# Nanobody variants against a Campylobacter RepL domain protein

The target is a plasmid replication protein RepL domain-containing protein from Campylobacter, and the sequence used may represent one domain of it. The binding site is a largely helical, acidic surface that also includes several leucines and a loop tyrosine.

Target sequence: MDKHNFKFNTLTKLFKKILGEKKTLIMELLVENMDENYLVKYTIKEICDELEVSKPTVIQTFKLLEEKAVLTKIKNGLYKLNLSDEL

Starting nanobody (VHH): EVQLVESGGGLVKPGGSLRLSCAASGFTISLNEMAWFRQAPGKEREFVSKIRVSGKTDYADSVKGRFTISRDNAKNSLYLQMNSLRAEDTAVYYCARLPISPAQPPDIWGQGTLVTVSS

Folding the sequences together gives this model.
Amino acid sequence: MDKHNFKFNTLTKLFKKILGEKKTLIMELLVENMDENYLVKYTIKEICDELEVSKPTVIQTFKLLEEKAVLTKIKNGLYKLNLSDEL
Amino acid sequence: EVQLVESGGGLVKPGGSLRLSCAASGFTISLNEMAWFRQAPGKEREFVSKIRVSGKTDYADSVKGRFTISRDNAKNSLYLQMNSLRAEDTAVYYCARLPISPAQPPDIWGQGTLVTVSS
Repeated sequence: MDKHNFKFNTLTKLFKKILGEKKTLIMELLVENMDENYLVKYTIKEICDELEVSKPTVIQTFKLLEEKAVLTKIKNGLYKLNLSDEL
Repeated sequence: EVQLVESGGGLVKPGGSLRLSCAASGFTISLNEMAWFRQAPGKEREFVSKIRVSGKTDYADSVKGRFTISRDNAKNSLYLQMNSLRAEDTAVYYCARLPISPAQPPDIWGQGTLVTVSS
């Protein structure tokens, strides 16, 4: 395993221990599916169905990201990840 | 660049088995809904099977119990195990990536691999 893969995998393990596997998976899905403008065009229901996670778990994850100003709800089914250098 | 490359097609007798492979590059197979489709000569492309990010699988009625979709996340690859093959399974088989929104068409297709079931 090269150094970059080892460190990325280790960071993923750290997030899983802090947040749990389901919340980590939700965040991974958001990043995988964002477009070049950091927009995610999925409803909470679609995420629940795709990952087979409960609606409260998805909502809790979104609230955490919103509290940290990492996620903004534009409207139902449209969210922005605020991952620009303005952090 | 995003790519899907199918392999494993060939000629097989009725009742035989084949395993199709699809190698993905440019994206993570385990974080995407993936599917197999097929197109017989003179027919429209039809759904065969899909696997969700959760690992939940779905099959067309015509292949249930005979075909199995799976993935190997370490190899970033999708598979279709086809057992008890019939002449009507003859088709070009395509690997595809699906958006998670329902009823949307696949956004990435492979080139296809030919399966011929013949005596």

All structures here are modeled, and every effect on binding is a prediction drawn from them, not a measurement. Numbering is sequential along each chain, with no antibody scheme applied. Each mutant edits the best nanobody so far, called the incumbent.

## 1. T28N

Binder T28, in CDR1, hydrogen-bonds through its backbone to target E32. With T28N, predicted affinity is higher, and the mutant becomes the incumbent. The backbone bond persists, while binder I100 in CDR3 gains packing against target L29 and N33. The benefit may therefore be indirect, arising from how the loops settle.

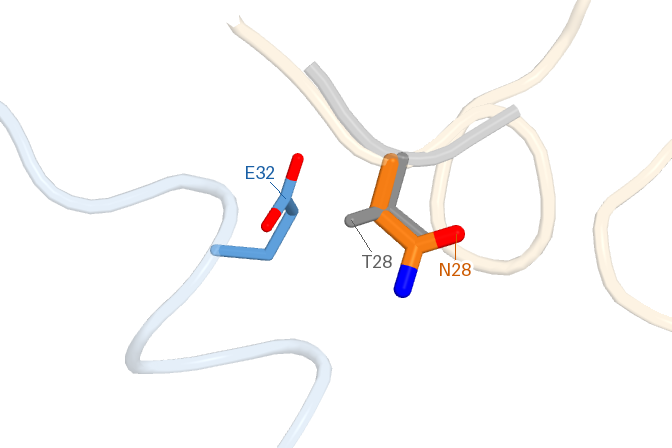
T28N beside target E32, with the old side chain in gray, the new one in orange and the target in blue. These views use one predicted model apiece and draw its polar contacts as dashes; the discussion ignores those that don't recur across predictions.

## 2. E33K and K56S

E33K reverses a CDR1 charge lying against the like-charged target E50, and K56S shortens a CDR2 residue resting on target E52. The mutant outperforms the incumbent in silico, and both edits carry forward. Binder K33 forms a salt bridge with target E50 and binder S56 hydrogen-bonds to target E52, although binder R52 loses its bond to the target D49 backbone. Either new interaction could explain the gain.

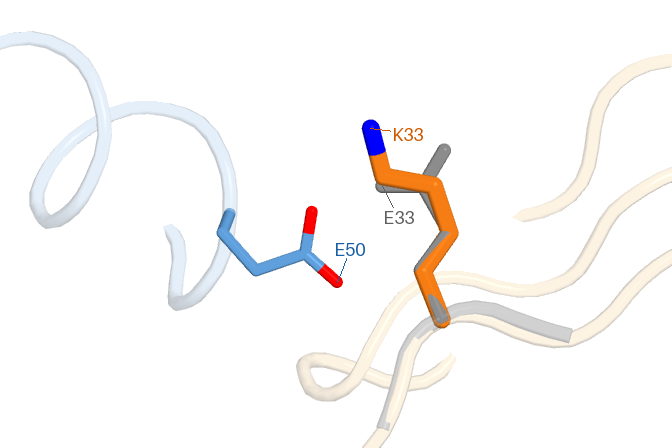
E33K beside target E50.

## 3. N32Y and S101Y

Tyrosines replace binder N32 in CDR1 and S101 in CDR3, which hydrogen-bond to target E32 and E46, respectively. Predicted affinity is far lower, and the incumbent stays. The mutant cannot be placed reliably on the target. Large rings may not fit where small polar groups sat, but neither edit can be singled out.

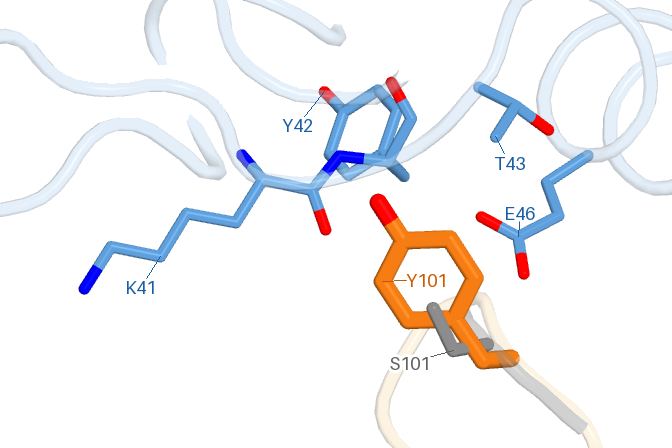
S101Y laid onto the earlier pose, with target K41, Y42, T43 and E46.

## 4. K33E and P106I

K33E replaces the lysine paired with target E50, while P106I alters a CDR3 residue with no stable target contact. Predicted affinity is essentially unchanged, and the incumbent is retained. Binder E33 again lies against target E50 despite their like charges, and binder I106 makes no lasting contact. The salt bridge may contribute little, or P106I may offset its loss. A new hydrogen bond from binder Q104 to the target K41 backbone could also compensate.

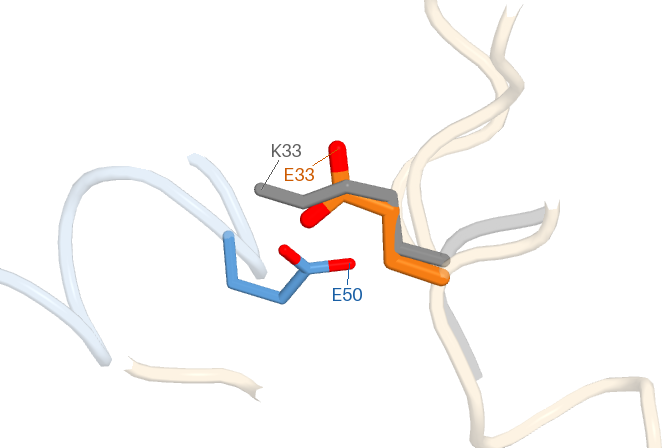
K33E beside target E50.

## 5. L31K

Binder L31, in CDR1, rests against target E28 and E32 on a helix. L31K is predicted to diminish binding and is not kept. The lysine finds no steady partner, and the nanobody adopts a different pose. Although both target residues are acidic, nonpolar packing against their side chains seems more useful here than an opposite charge.

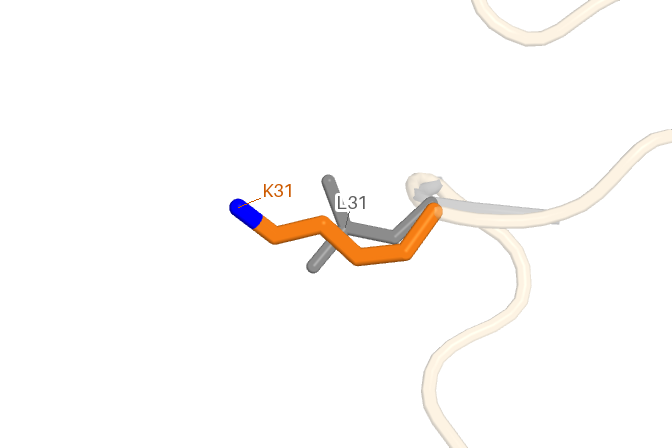
L31K, with the old binder laid onto the new pose and no target residue near enough to draw.

## 6. V53M and I100V

V53M lengthens a CDR2 residue that touches target E50 and L51. I100V shortens a CDR3 residue nestled among target L29, N33, Y42, E46 and E50. The pair underperforms in silico and is dropped. Binder M53 keeps the valine's contacts and also reaches target L29, whereas binder V100 loses target E50. Crowding by methionine or looser packing by valine could be responsible.

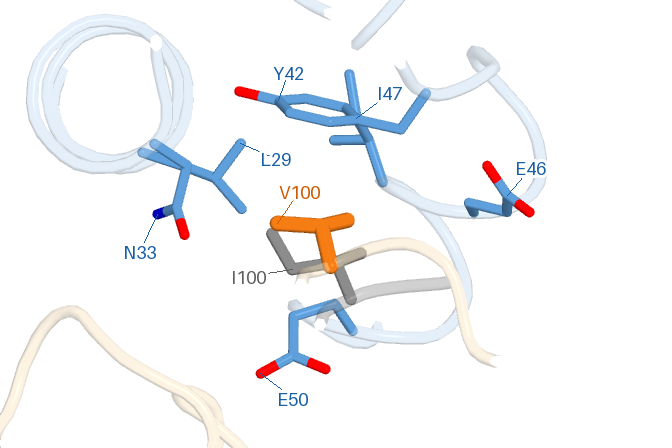
I100V among target L29, N33, Y42, E46, I47 and E50.

## 7. F27N and I100H

F27N replaces a CDR1 residue that only grazes target E32, and I100H replaces the isoleucine lying against target L29, Y42 and their neighbors. Together they are predicted to diminish binding greatly, so the incumbent stands. No dependable pose emerges. Histidine may suit the partly nonpolar patch poorly, and losing phenylalanine may unsettle CDR1.

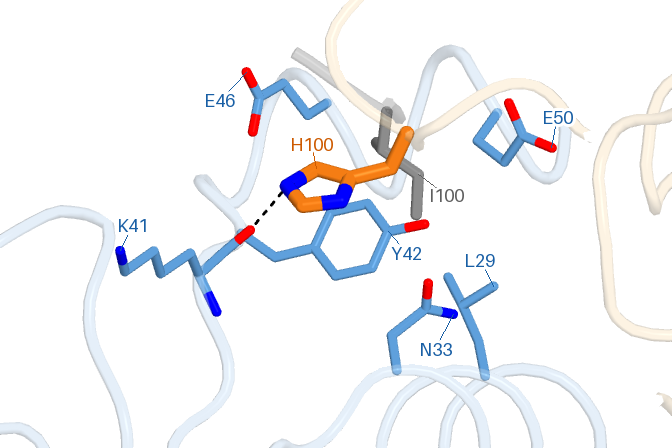
I100H among target L29, N33, K41, Y42, E46 and E50.

## 8. K33D

K33D puts a short acidic side chain in place of the lysine bridged to target E50. The mutant underperforms by a wide margin in silico and is discarded. Its binding geometry is uncertain. Charge alone is an unlikely explanation, since glutamate is tolerated in mutant 4. Aspartate holds its charge nearer the backbone and may lack the length to pack as lysine and glutamate do.

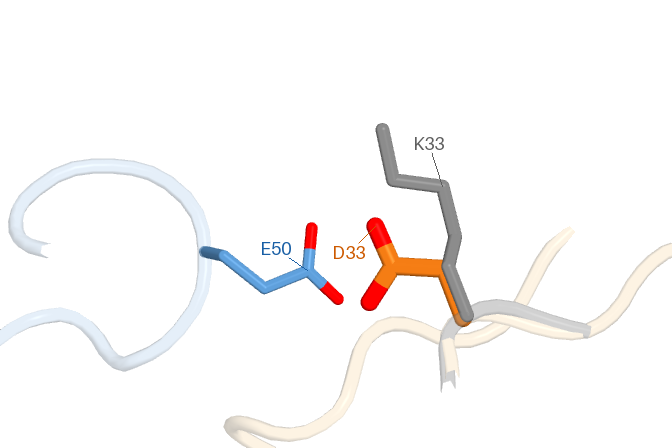
K33D laid onto the earlier pose, beside target E50.

## 9. S54W

Binder S54, in CDR2, shares a backbone-to-backbone hydrogen bond with target E50 and touches target L51 and E52. Predicted affinity is much lower with S54W, which is not retained. Modeling gives no trustworthy placement, possibly because such closely spaced backbones leave no room for tryptophan.

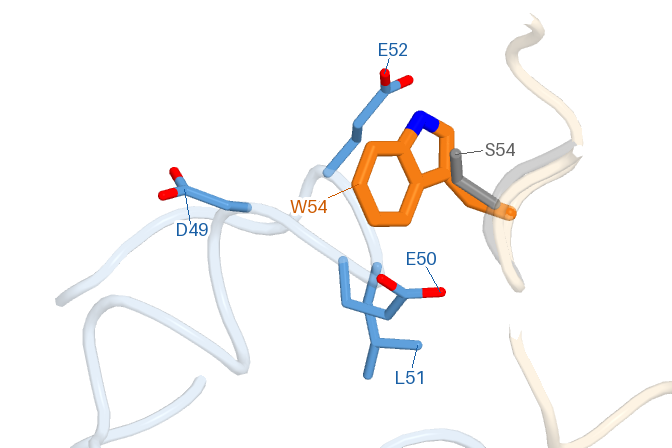
S54W laid onto the earlier pose, with target D49, E50, L51 and E52.

## 10. R52K and P106N

R52K changes a CDR2 arginine that leans on target E50, and P106N changes the proline that has no steady target partner. The pair is predicted to boost binding, and this mutant becomes the incumbent. Binder K52 still touches target E50, and adds a hydrogen bond to the target D49 backbone and a salt bridge with target E52.

Elsewhere, binder S54 gains a hydrogen bond to target E52, and binder S101 and Q104 settle against target Y42 and K41, respectively. Binder P102 loses contact with target E46. Lysine plausibly fits this acidic cluster better than arginine, though P106N may contribute by repositioning CDR3.

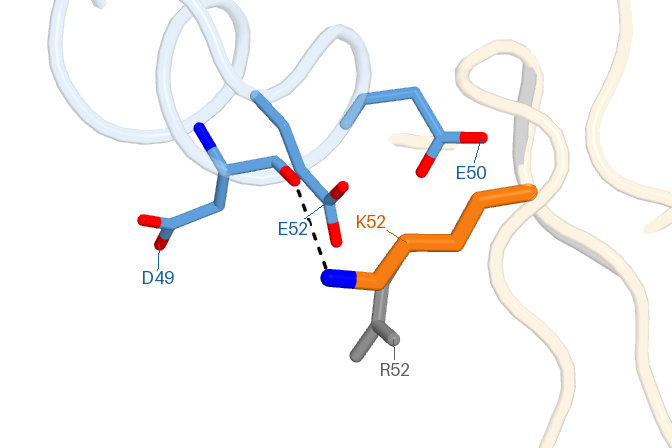
R52K with target D49, E50 and E52.

## 11. V53N

Binder V53 lies against target E50 and L51, and its backbone hydrogen-bonds to that glutamate. V53N underperforms severely in silico, so valine stays. Asparagine keeps the same contacts, which therefore do not explain the result. One possibility is the cost of stripping water from a polar amide beside the target's leucines.

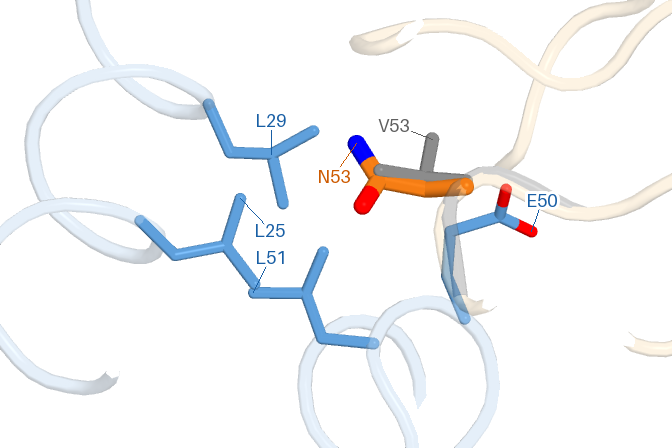
V53N with target L25, L29, E50 and L51.

## 12. I100N and Q104E

I100N replaces the isoleucine touching target L29, Y42, E46 and E50. Q104E adds a charge where CDR3 contacts target K41 and hydrogen-bonds to its backbone. Predicted affinity is far lower, and neither edit is kept. Binder N100 engages only target Y42, now with a hydrogen bond, while binder E104 has no stable contact and binder S101 loses its bond to target E46. Reduced nonpolar packing and the loss of glutamine's hydrogen-bond donor may both loosen CDR3.

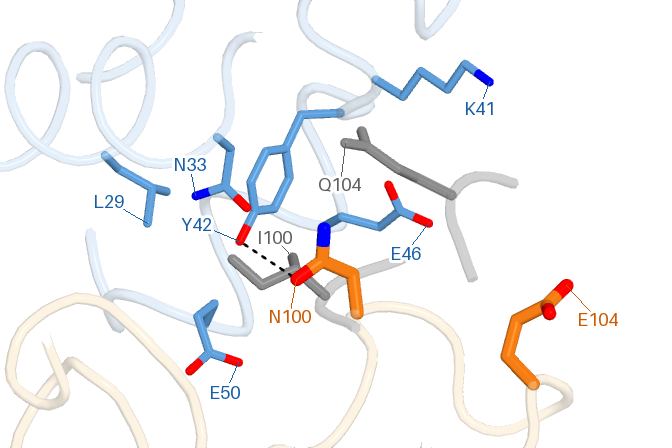
I100N and Q104E with target L29, N33, K41, Y42, E46 and E50.

## 13. N32Q and Q104D

N32Q lengthens the amide bonded to target E32, while Q104D replaces the glutamine bonded to the target K41 backbone. This mutant underperforms in silico, leaving the incumbent in place. Binder Q32 merely brushes target E32, N33 and E50, and binder D104 holds no steady contact. Either lost hydrogen bond could account for the decline.

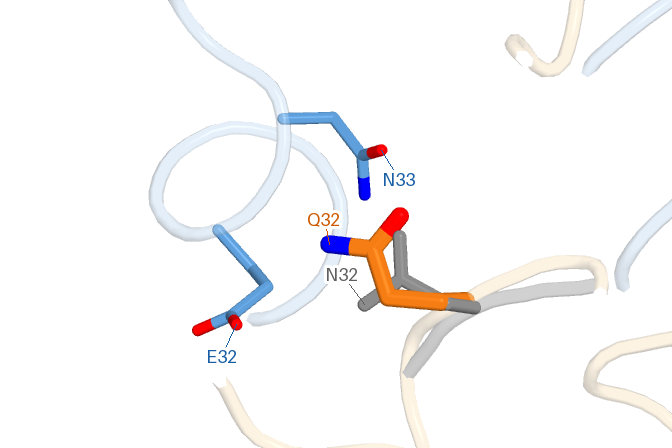
N32Q beside target E32 and N33.

## 14. S54K

In the incumbent, binder S54 hydrogen-bonds to target E52 and to the target E50 backbone. S54K is predicted to diminish binding sharply and is set aside. The lysine still touches target L51 and E52, but both hydrogen bonds disappear, as does the salt bridge from binder K52 to target E52. Together with S54W, this suggests that the position needs a small residue, even beside an acidic partner.

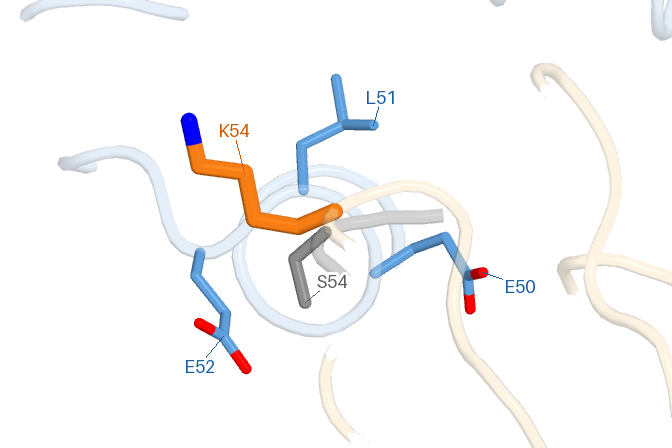
S54K with target E50, L51 and E52.

## 15. K52Y and V53N

K52Y removes the lysine engaging target D49, E50 and E52, and V53N replaces the valine against target E50 and L51. Predicted affinity is much lower, and the incumbent remains. No convincing pose is found. V53N alone causes a large predicted loss, so the tyrosine's own effect cannot be judged.

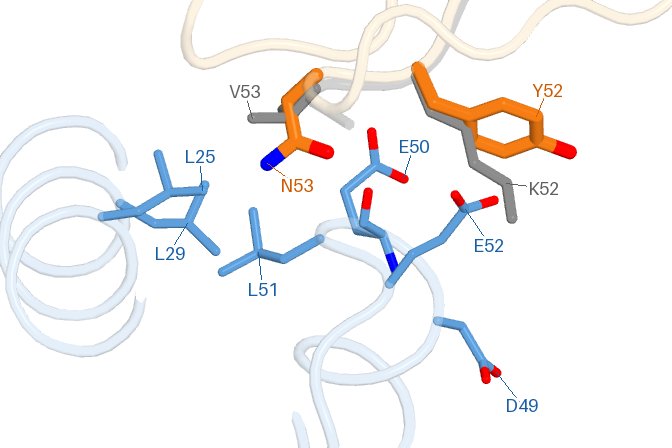
K52Y and V53N laid onto the earlier pose, with target L25, L29, D49, E50, L51 and E52.

## 16. I100R

I100R introduces a positive charge where isoleucine meets target L29, Y42, E46 and E50. In silico, the mutant underperforms heavily and is not carried forward. Its placement is unresolved. The nearby glutamates apparently cannot compensate for putting a long, charged side chain against the target's leucine and tyrosine.

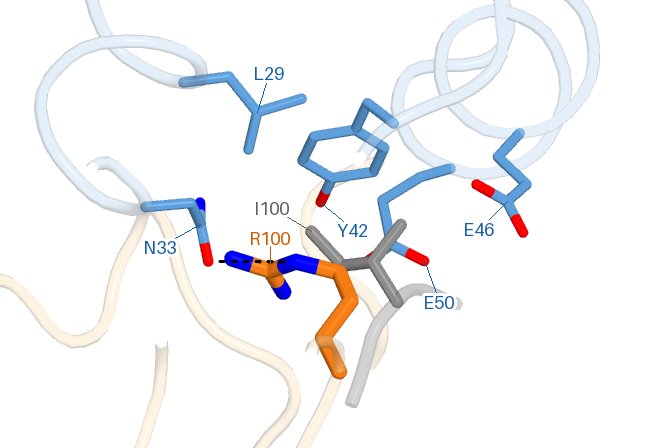
I100R among target L29, N33, Y42, E46 and E50.

## 17. N32L and K52R

N32L removes the amide bonded to target E32, and K52R restores arginine where lysine engages target D49, E50 and E52. The combination is predicted to diminish binding greatly and is rejected. Binder L32 touches target E32 without a hydrogen bond, and binder R52 keeps only its packing against target E50. The lost polar interactions probably outweigh a new hydrogen bond from binder R97 to target N33, though each edit's share is unknown.

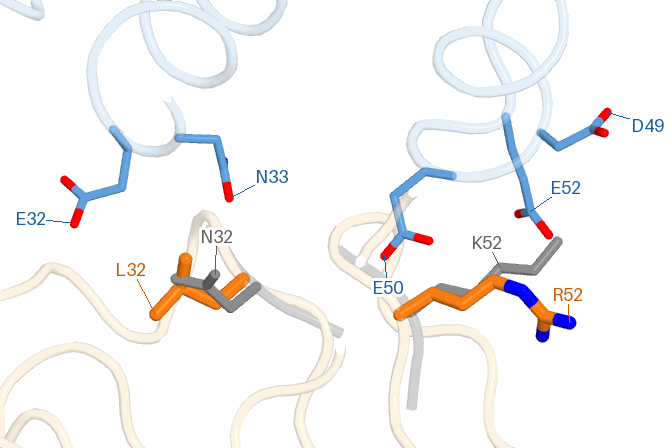
N32L and K52R with target E32, N33, D49, E50 and E52.

## The best design and what the target favors

The overall best is mutant 10, which carries T28N, E33K, R52K, K56S and P106N. Its predicted affinity is far higher than that of the start, and its interface is modeled with confidence.

Final sequence: EVQLVESGGGLVKPGGSLRLSCAASGFNISLNKMAWFRQAPGKEREFVSKIKVSGSTDYADSVKGRFTISRDNAKNSLYLQMNSLRAEDTAVYYCARLPISPAQPNDIWGQGTLVTVSS

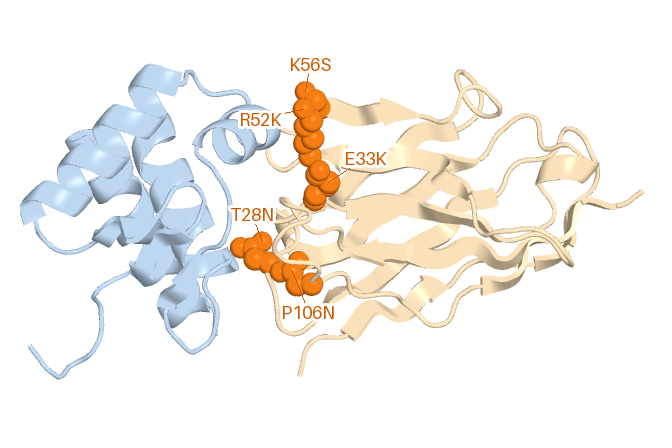
The whole final complex, with the target in pale blue, the binder in pale orange and side chains that differ from the start as orange spheres.

The predictions favor a binder that combines compact nonpolar packing with closely fitted polar contacts. The preferred nonpolar residues are binder L31 against target E28 and E32, binder V53 against target E50 and L51, and binder I100 against the patch around target L29 and Y42.

Along the target's acidic stretch from D49 to E52, the predictions favor a small serine at binder position 54. They also support binder K33, K52 and S56 there, though these arrive only in paired edits, and glutamate appears tolerable at 33. Paired edits likewise suggest keeping the hydrogen bonds from binder N32, S101 and Q104 to target E32, E46 and the K41 backbone, respectively.

On the binder, the models disfavor bulk at 54, asparagine at 53, aspartate at 33 and probably any polar replacement at 100. Positive charge is not a general solution for this acidic site, since lysine at 31 or 54 and arginine at 100 each lower predicted affinity.